# Tuning a minibinder against SdhE

SdhE is an assembly factor that helps attach the FAD cofactor to succinate dehydrogenase, and the target here was the version from *Thalassospira*. The site was a largely helical surface mixing hydrophobic and charged side chains.

Target sequence: MTDTVSDLEMRRKKLLFRGSHRGTKENDILMGRFMDKHLATLTEEQLDTFEALINEVPDADFFKWATGKEEAPAQYDTDVLRMIRALSNA

Starting minibinder, 90 residues: SEAERDKKEAREKMKILIEILRKENGMSETAAEKLQKKFEKLMKKDLSKKERKEIIKLIEKFIEKAKKKPTLDVAEEAYVALMEVFDALL

Co-folded model of the target and the binder:
Amino acid sequence: MTDTVSDLEMRRKKLLFRGSHRGTKENDILMGRFMDKHLATLTEEQLDTFEALINEVPDADFFKWATGKEEAPAQYDTDVLRMIRALSNA
Amino acid sequence: SEAERDKKEAREKMKILIEILRKENGMSETAAEKLQKKFEKLMKKDLSKKERKEIIKLIEKFIEKAKKKPTLDVAEEAYVALMEVFDALL
């Protein structure tokens, strides 16, 4: 419900914490790069998408989709995933 | 001075807290670095007596919580709560 700047900043802190505890070195590095570049400017809708990736997607699937080894299912083929993939190819 | 004594106490206790969160509660290096950097920035400000006491009390609270429950959930709680207060004072 609330989408004030203060609420979004707290949500970003929670997501940074959770995103930095993935479980593989490669995923942690890629997540770290994404968060450093984009986390502060994600819209609330993009934060919803990012949170879903963290909560719902196992590391192995995330790795394959984020590096382009496999196509992501439609529900996860989002602008946030494409932003992450762009950093994987850089 | 009283301010310098309080800041020395806060720094000592923050070092203890970060060590516990990293070693016992599973806090990532990424989260710990961001928390430490924000804390150090805050220590460079002129803080009121009330603000300095609030900071110390919050750190003490989380030292006790982290010792009692060596879980990642407590590390996340500490990270978010401390970052919220530090941001509010910066």
């Amino acid at each position: 419900m609330t989408d004030t700047v203060s609420d979004l900043e707290m949500r970003r802190k929670k997501l940074l914490f959770r995103g930095s505890h993935r479980g593989t070195k490669e995923n942690d590095i890629l997540m770290g790069r994404f968060m450093d570049k984009h986390l502060a400017t994600l819209t609330e809708e993009q934060l919803d998408t990012f949170e879903a990736l963290i909560n719902e997607v196992p590391d192995a699937d995330f790795f394959k989709w984020a590096t382009g080894k496999e196509e992501a299912p439609a529900q996860y083929d989002t602008d946030v995933l494409r932003m992450i993939r762009a950093l994987s190819n850089a | 001075s009283e301010a310098e004594r309080d800041k020395k106490e806060a720094r000592e206790k923050m070092k203890i807290l970060i060590e516990i969160l990293r070693k016992e509660n599973g806090m990532s290096e990424t989260a710990a670095e961001k928390l430490q950097k924000k804390f150090e920035k805050l220590m460079k400000k002129d803080l009121s007596k009330k603000e300095r006491k609030e900071i110390i009390k919050l750190i003490e609270k989380f030292i006790e919580k982290a010792k009692k429950k060596p879980t990642l959930d407590v590390a996340e709680e500490a990270y978010v709560a401390l970052m919220e207060v530090f941001d509010a004072l910066l």

All structures and outcomes here were predicted computationally, and none was measured in an experiment. Each round mutated the binder's parent sequence, meaning the best design so far, and was judged against it.

## The loop and helix 2

Round 1 changed Met27 to Gln and Thr30 to Trp. Interaction with the target was predicted to be disfavoured, and neither mutation was kept. Met27 had rested against target Phe17, and Thr30 against target Ser20. The variant could not be placed reliably, so a lost hydrophobic contact and an oversized ring were only possible causes.

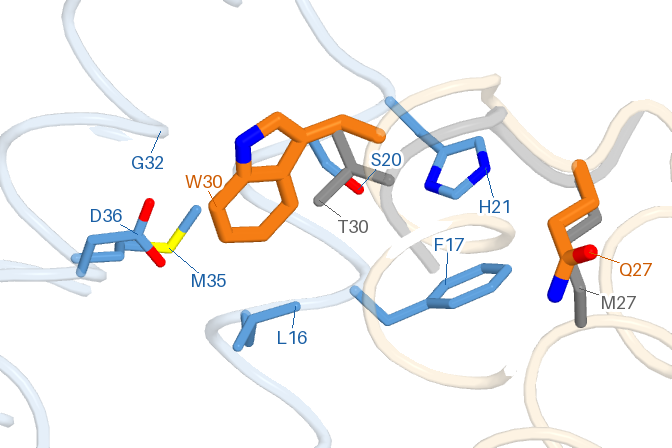
Met27 to Gln and Thr30 to Trp near target Phe17 and Ser20, with old side chains gray, new ones orange and target residues blue. Each close-up shows one of several predicted models, with close polar atoms joined by dashes; the description keeps to bonds found in a majority of the models.

## Helix 4 and its target partners

Round 2 changed Met83 to Gln. The binder was predicted to bind better, and this became the parent sequence. Both side chains lay against target Lys13, so the contacts did not explain the gain. Perhaps a neutral, polar amide suited the surroundings of that lysine.

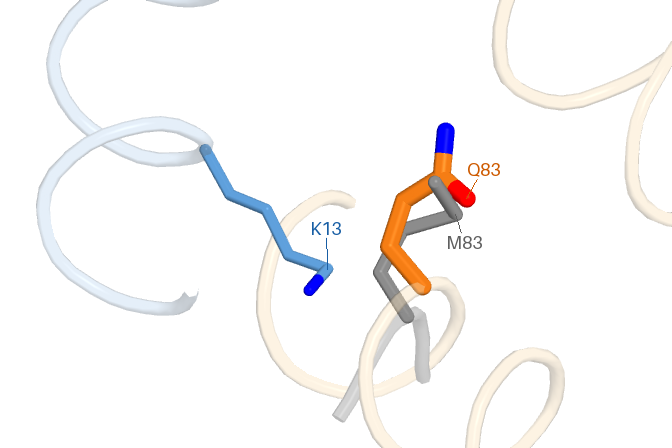
Met83 to Gln beside target Lys13.

Round 3 combined Glu84 to Trp with Asp87 to Glu, which weakened predicted binding and was discarded. Glu87 preserved a salt bridge to target Lys13, while Trp84 gave one up and spread onto target Ser6 and Glu9. Binder Tyr79 also lost touch with that lysine. Reaching more of the target did not guarantee a better design.

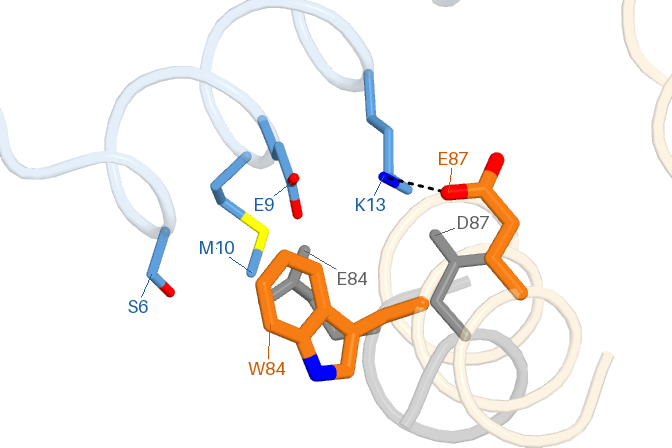
Glu84 to Trp and Asp87 to Glu near target Ser6, Glu9, Met10 and Lys13.

Round 4 paired Ala75 to Glu with Asp87 to Tyr. The modelled interaction was strongly disfavoured, with no dependable placement. Ala75 had touched target Phe17, and Asp87 had paired with target Lys13. A charge beside the ring, a missing salt bridge or both could have been responsible.

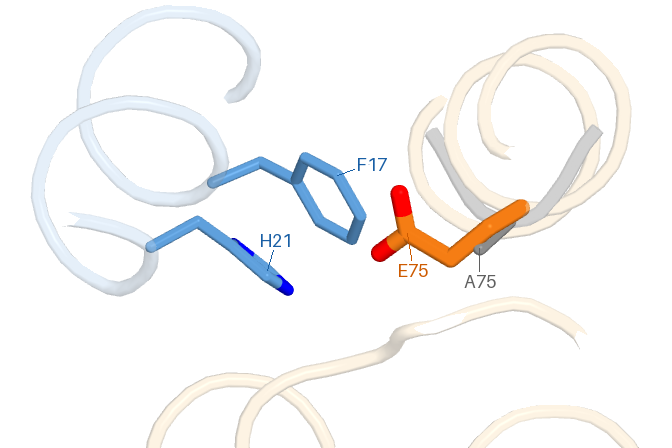
Ala75 to Glu near target Phe17 and His21, with the variant laid onto the earlier design's pose.

Round 5 changed Met14 to Phe and Gln83 to Asp, and the binder was expected to bind worse. Position 14, in helix 1, had no lasting contact with the target either way. Asp83 gained a salt bridge to target Lys13, but binder Lys38 came near that same positive charge, and binder Glu76 lost its bridge to target Arg18. These costs may have outweighed the gain, and Gln83 stayed.

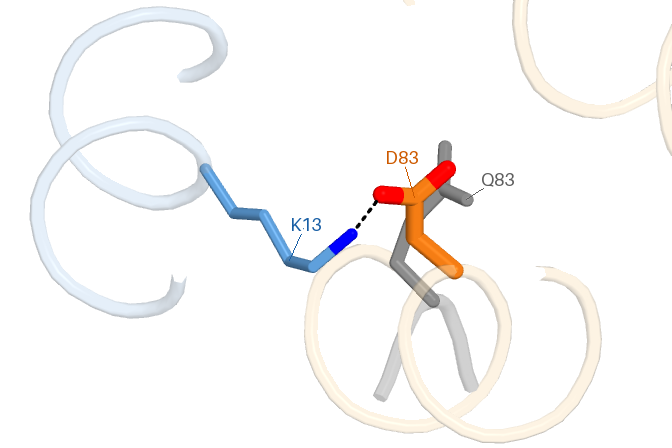
Gln83 to Asp beside target Lys13.

## The hydrophobic patch and its edges

Round 6 brought Ala31 to Ile and Tyr79 to Phe. Together they strengthened predicted binding and were carried forward. On helix 2, Ile31 reached beyond target Phe17 to Leu16, Ser20 and His21, although binder Ser28 lost its hydrogen bonding to Ser20. On helix 4, Phe79 kept tyrosine's contacts with target Lys13, Leu16 and Phe17. Shedding the hydroxyl may have suited that greasy patch, but neither mutation was tested alone.

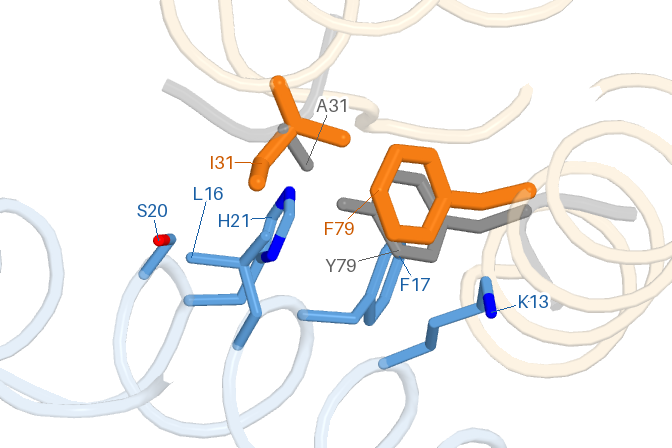
Ala31 to Ile and Tyr79 to Phe near target Leu16, Phe17, Ser20 and His21.

Round 7 changed Glu84 to Leu. The computed interaction was essentially unaffected, so the parent sequence stood. Leucine retained contact with target Met10 and Lys13 and added Glu9, perhaps making up in packing for the lost salt bridge to Lys13.

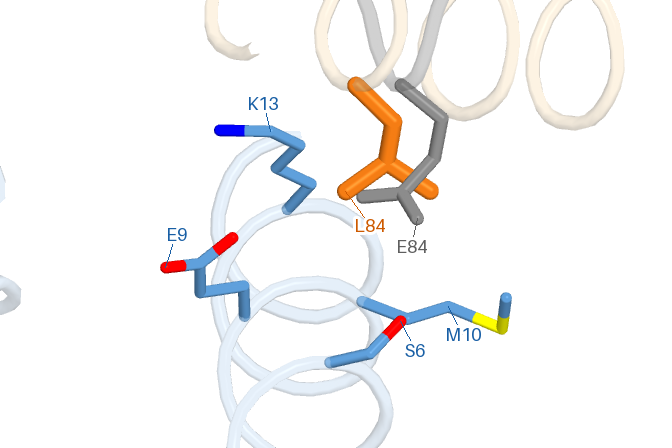
Glu84 to Leu near target Glu9, Met10 and Lys13.

Round 8 combined Leu72 to Val with Asp87 to Leu, and the binder was predicted to bind far worse. Leu72, on helix 4, had covered target Phe17 and His21. Valine has a shorter reach, and Leu87 could not replace the salt bridge to target Lys13. With no trustworthy structure, either explanation remained open.

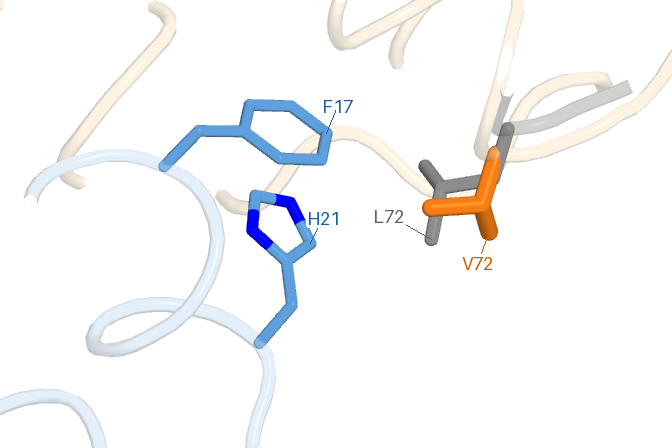
Leu72 to Val near target Phe17 and His21.

Round 9 changed Ile31 back to Ala and Lys34 to Phe. This strengthened modelled binding and gave a new parent sequence. Phe34, on helix 2, gave up lysine's salt bridge to target Asp36 and lay across target Leu16, Gly32 and Asp36. Glycine has no side chain, so it plausibly left room for a flat ring.

Ala31 touched only target Phe17, but binder Ser28 regained its hydrogen bond to the backbone of target Ser20, and binder Glu29 paired with target Lys25. The credit belonged to the mutations jointly, though isoleucine's broader contact was evidently dispensable.

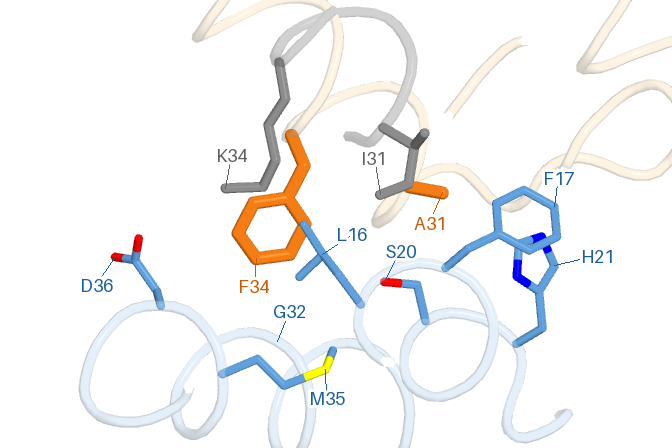
Lys34 to Phe and Ile31 to Ala near target Leu16, Phe17, Gly32 and Asp36.

## Along the face of helix 4

Round 10 changed Leu72 to Phe and Glu76 to Val. Interaction was predicted to be heavily disfavoured, and no convincing complex emerged. Both original residues had leaned on target Phe17, and Glu76 had also paired with target Arg18. Valine could not supply that charge, while the larger Phe72 may have fitted poorly.

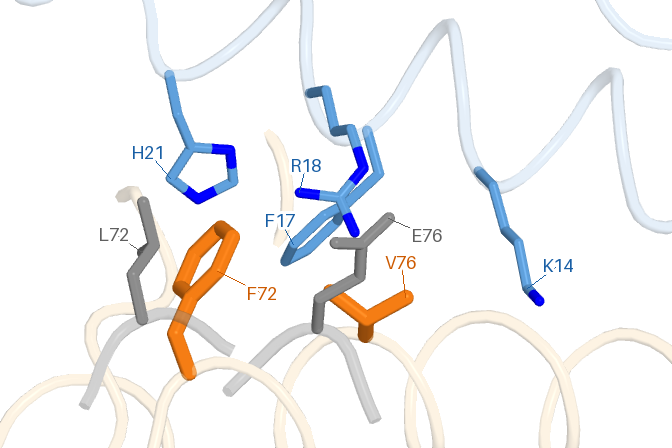
Glu76 to Val and Leu72 to Phe near target Phe17, Arg18 and His21.

Round 11 paired Leu72 to Arg with Glu84 to Leu. The binder was expected to bind about equally well, and neither was adopted. Leu84 made the same contacts as in round 7, while Arg72 kept target Phe17 and added His21. Arginine's long hydrocarbon stem probably stood in for leucine.

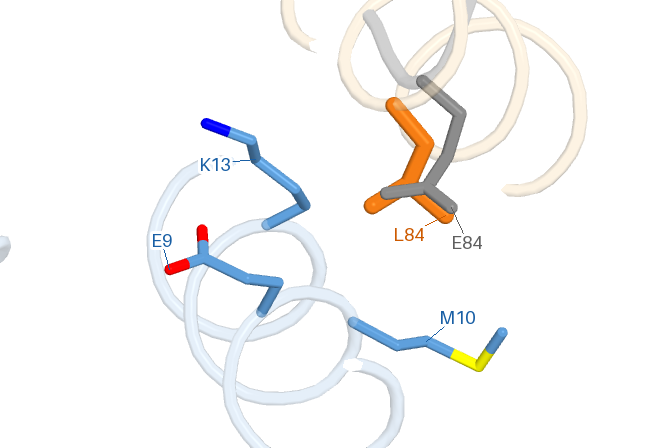
Glu84 to Leu beside target Glu9, Met10 and Lys13.

Round 12 changed Glu76 to Phe and Asp87 to Tyr, which greatly weakened predicted binding and left the binder's placement uncertain. The acids had formed salt bridges with target Arg18 and Lys13, respectively, and uncharged rings presumably could not fill those roles.

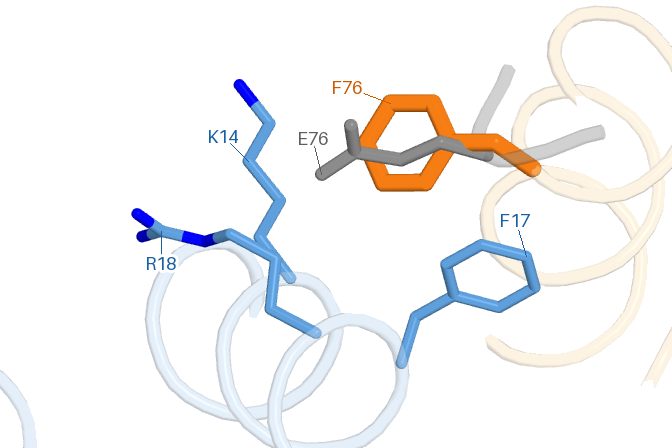
Glu76 to Phe near target Lys14, Phe17 and Arg18.

Round 13 changed Phe79 to Leu, and the computed interaction was disfavoured. Leucine still touched target Leu16 and Phe17, but binder Met27 and Ala31 both lost contact with Phe17. The aromatic ring, which was retained, may therefore have helped hold the surrounding cluster together.

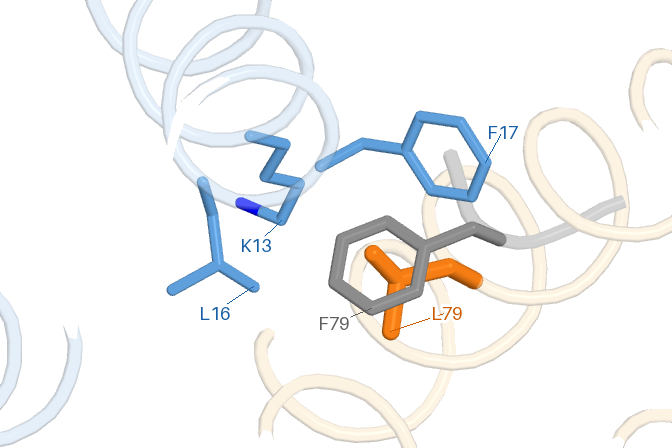
Phe79 to Leu near target Lys13, Leu16 and Phe17.

## Helix 2 and the residues around target Phe17

Round 14 combined Phe34 to Met with Ala75 to Val. The binder was predicted to bind much worse, without a reliable bound arrangement. Flexible methionine may have been a poor substitute for the ring over target Gly32, or branched valine may have crowded target Phe17.

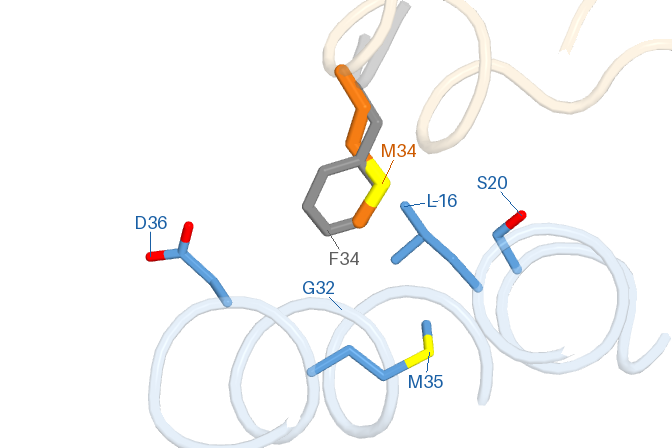
Phe34 to Met near target Leu16, Gly32 and Asp36.

Round 15 changed Glu29 to Ile and Phe34 to Tyr, which sharply weakened modelled binding. Ile29 lost the salt bridge to target Lys25 and found no stable partner. Tyr34 formed hydrogen bonds with target Asp36 but no longer covered Gly32. The new bonds apparently failed to repay those losses.

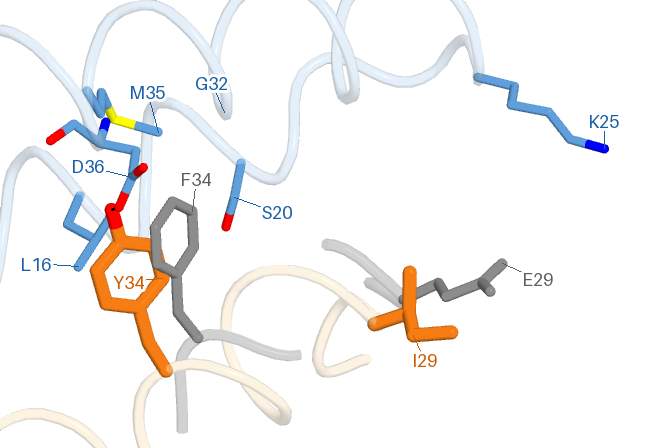
Phe34 to Tyr and Glu29 to Ile near target Lys25, Gly32 and Asp36.

Round 16 paired Ala31 to Leu with Glu84 to Asp. Interaction was strongly disfavoured in the prediction, which gave no clear placement. Ala31 had met target Phe17, and Glu84 target Met10 and Lys13. Since isoleucine had been accepted at 31, leucine's different shape or the presence of binder Phe34 may have mattered, as might the shorter acid at 84.

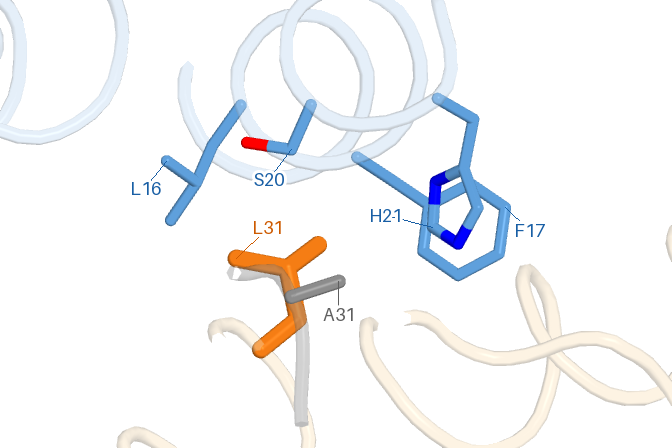
Ala31 to Leu near target Leu16, Phe17, Ser20 and His21.

Round 17 changed Thr30 to Glu, and the binder was expected to bind worse. Threonine had sat against target Ser20 and Asp28. Glutamate reached target Lys25, Ile29 and Gly32, forming a salt bridge with the lysine, but brought its negative charge close to Asp28. Binder Phe34 also slipped off target Leu16 and Gly32, suggesting that both repulsion and disturbed packing contributed.

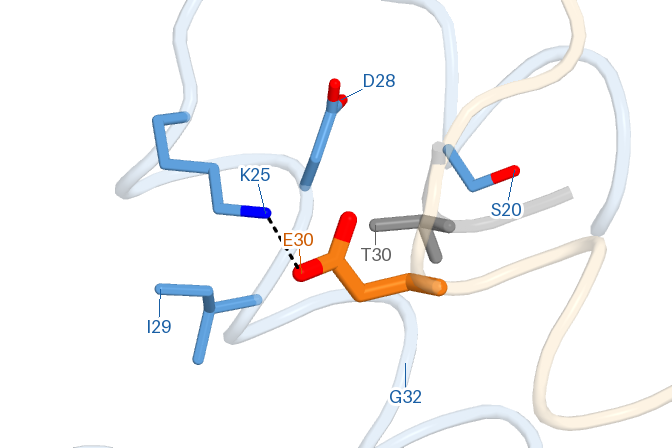
Thr30 to Glu near target Lys25, Asp28, Ile29 and Gly32.

Round 18 changed Ala75 to Gln, which weakened predicted binding. Glutamine kept contact with target Phe17 and added a hydrogen bond to target His21, yet binder Met27 and Ala31 came away from Phe17. The longer side chain seemed to pry the cluster open, and alanine stayed.

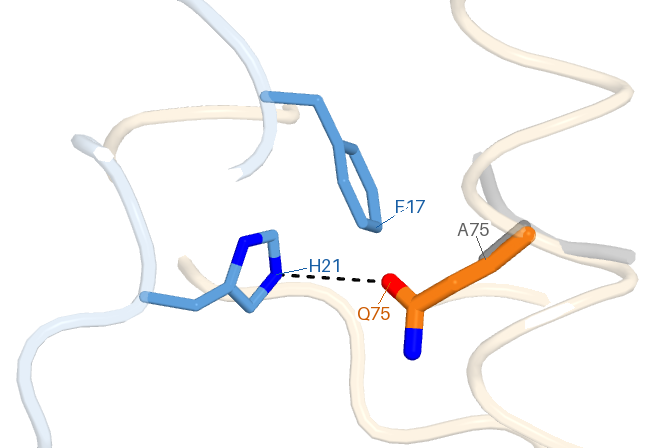
Ala75 to Gln near target Phe17 and His21.

## The whole interface

The best design came from round 9. It carried Lys34 to Phe, Tyr79 to Phe and Met83 to Gln, and was predicted to bind far better than the start, with a confidently modelled interface.

Final sequence: SEAERDKKEAREKMKILIEILRKENGMSETAAEFLQKKFEKLMKKDLSKKERKEIIKLIEKFIEKAKKKPTLDVAEEAFVALQEVFDALL

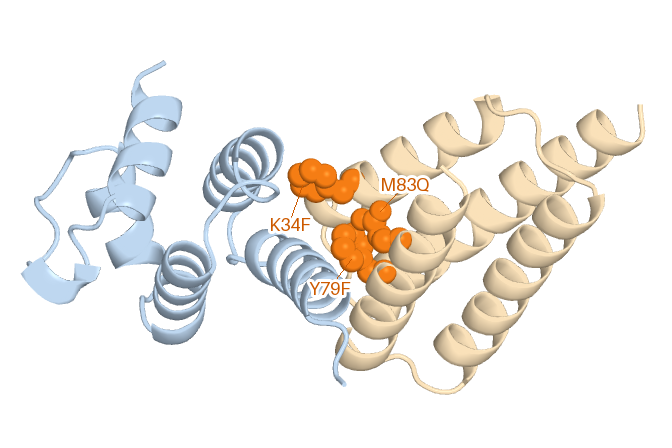
The final complex, with the target pale blue, the binder pale orange and side chains that differ from the start as orange spheres.

The predictions favoured a close-fitting cluster around target Leu16 and Phe17, built from binder Met27, small residues at 31 and 75, phenylalanine at 79, and leucine or arginine at 72. Beside it, they favoured binder Phe34 over target Gly32 and Thr30 next to target Asp28, while binder Gly26 and Ser28 hydrogen-bonded to target His21.

Around that core, the preferred binder offered acids to the target's positive charges: Glu29 to Lys25, Glu76 to Arg18 and Asp87 to Lys13. Every variant that removed one of those charges fared far worse, though always alongside another mutation. Binder position 83 did best with neutral glutamine, and 84 accepted glutamate or leucine.

The predictions argued against enlarging binder Ala75, removing the ring at 79 or placing an acid at 30. Above all, they disfavoured gaining a hydrogen bond or salt bridge at the expense of packing on target Leu16, Phe17 and Gly32.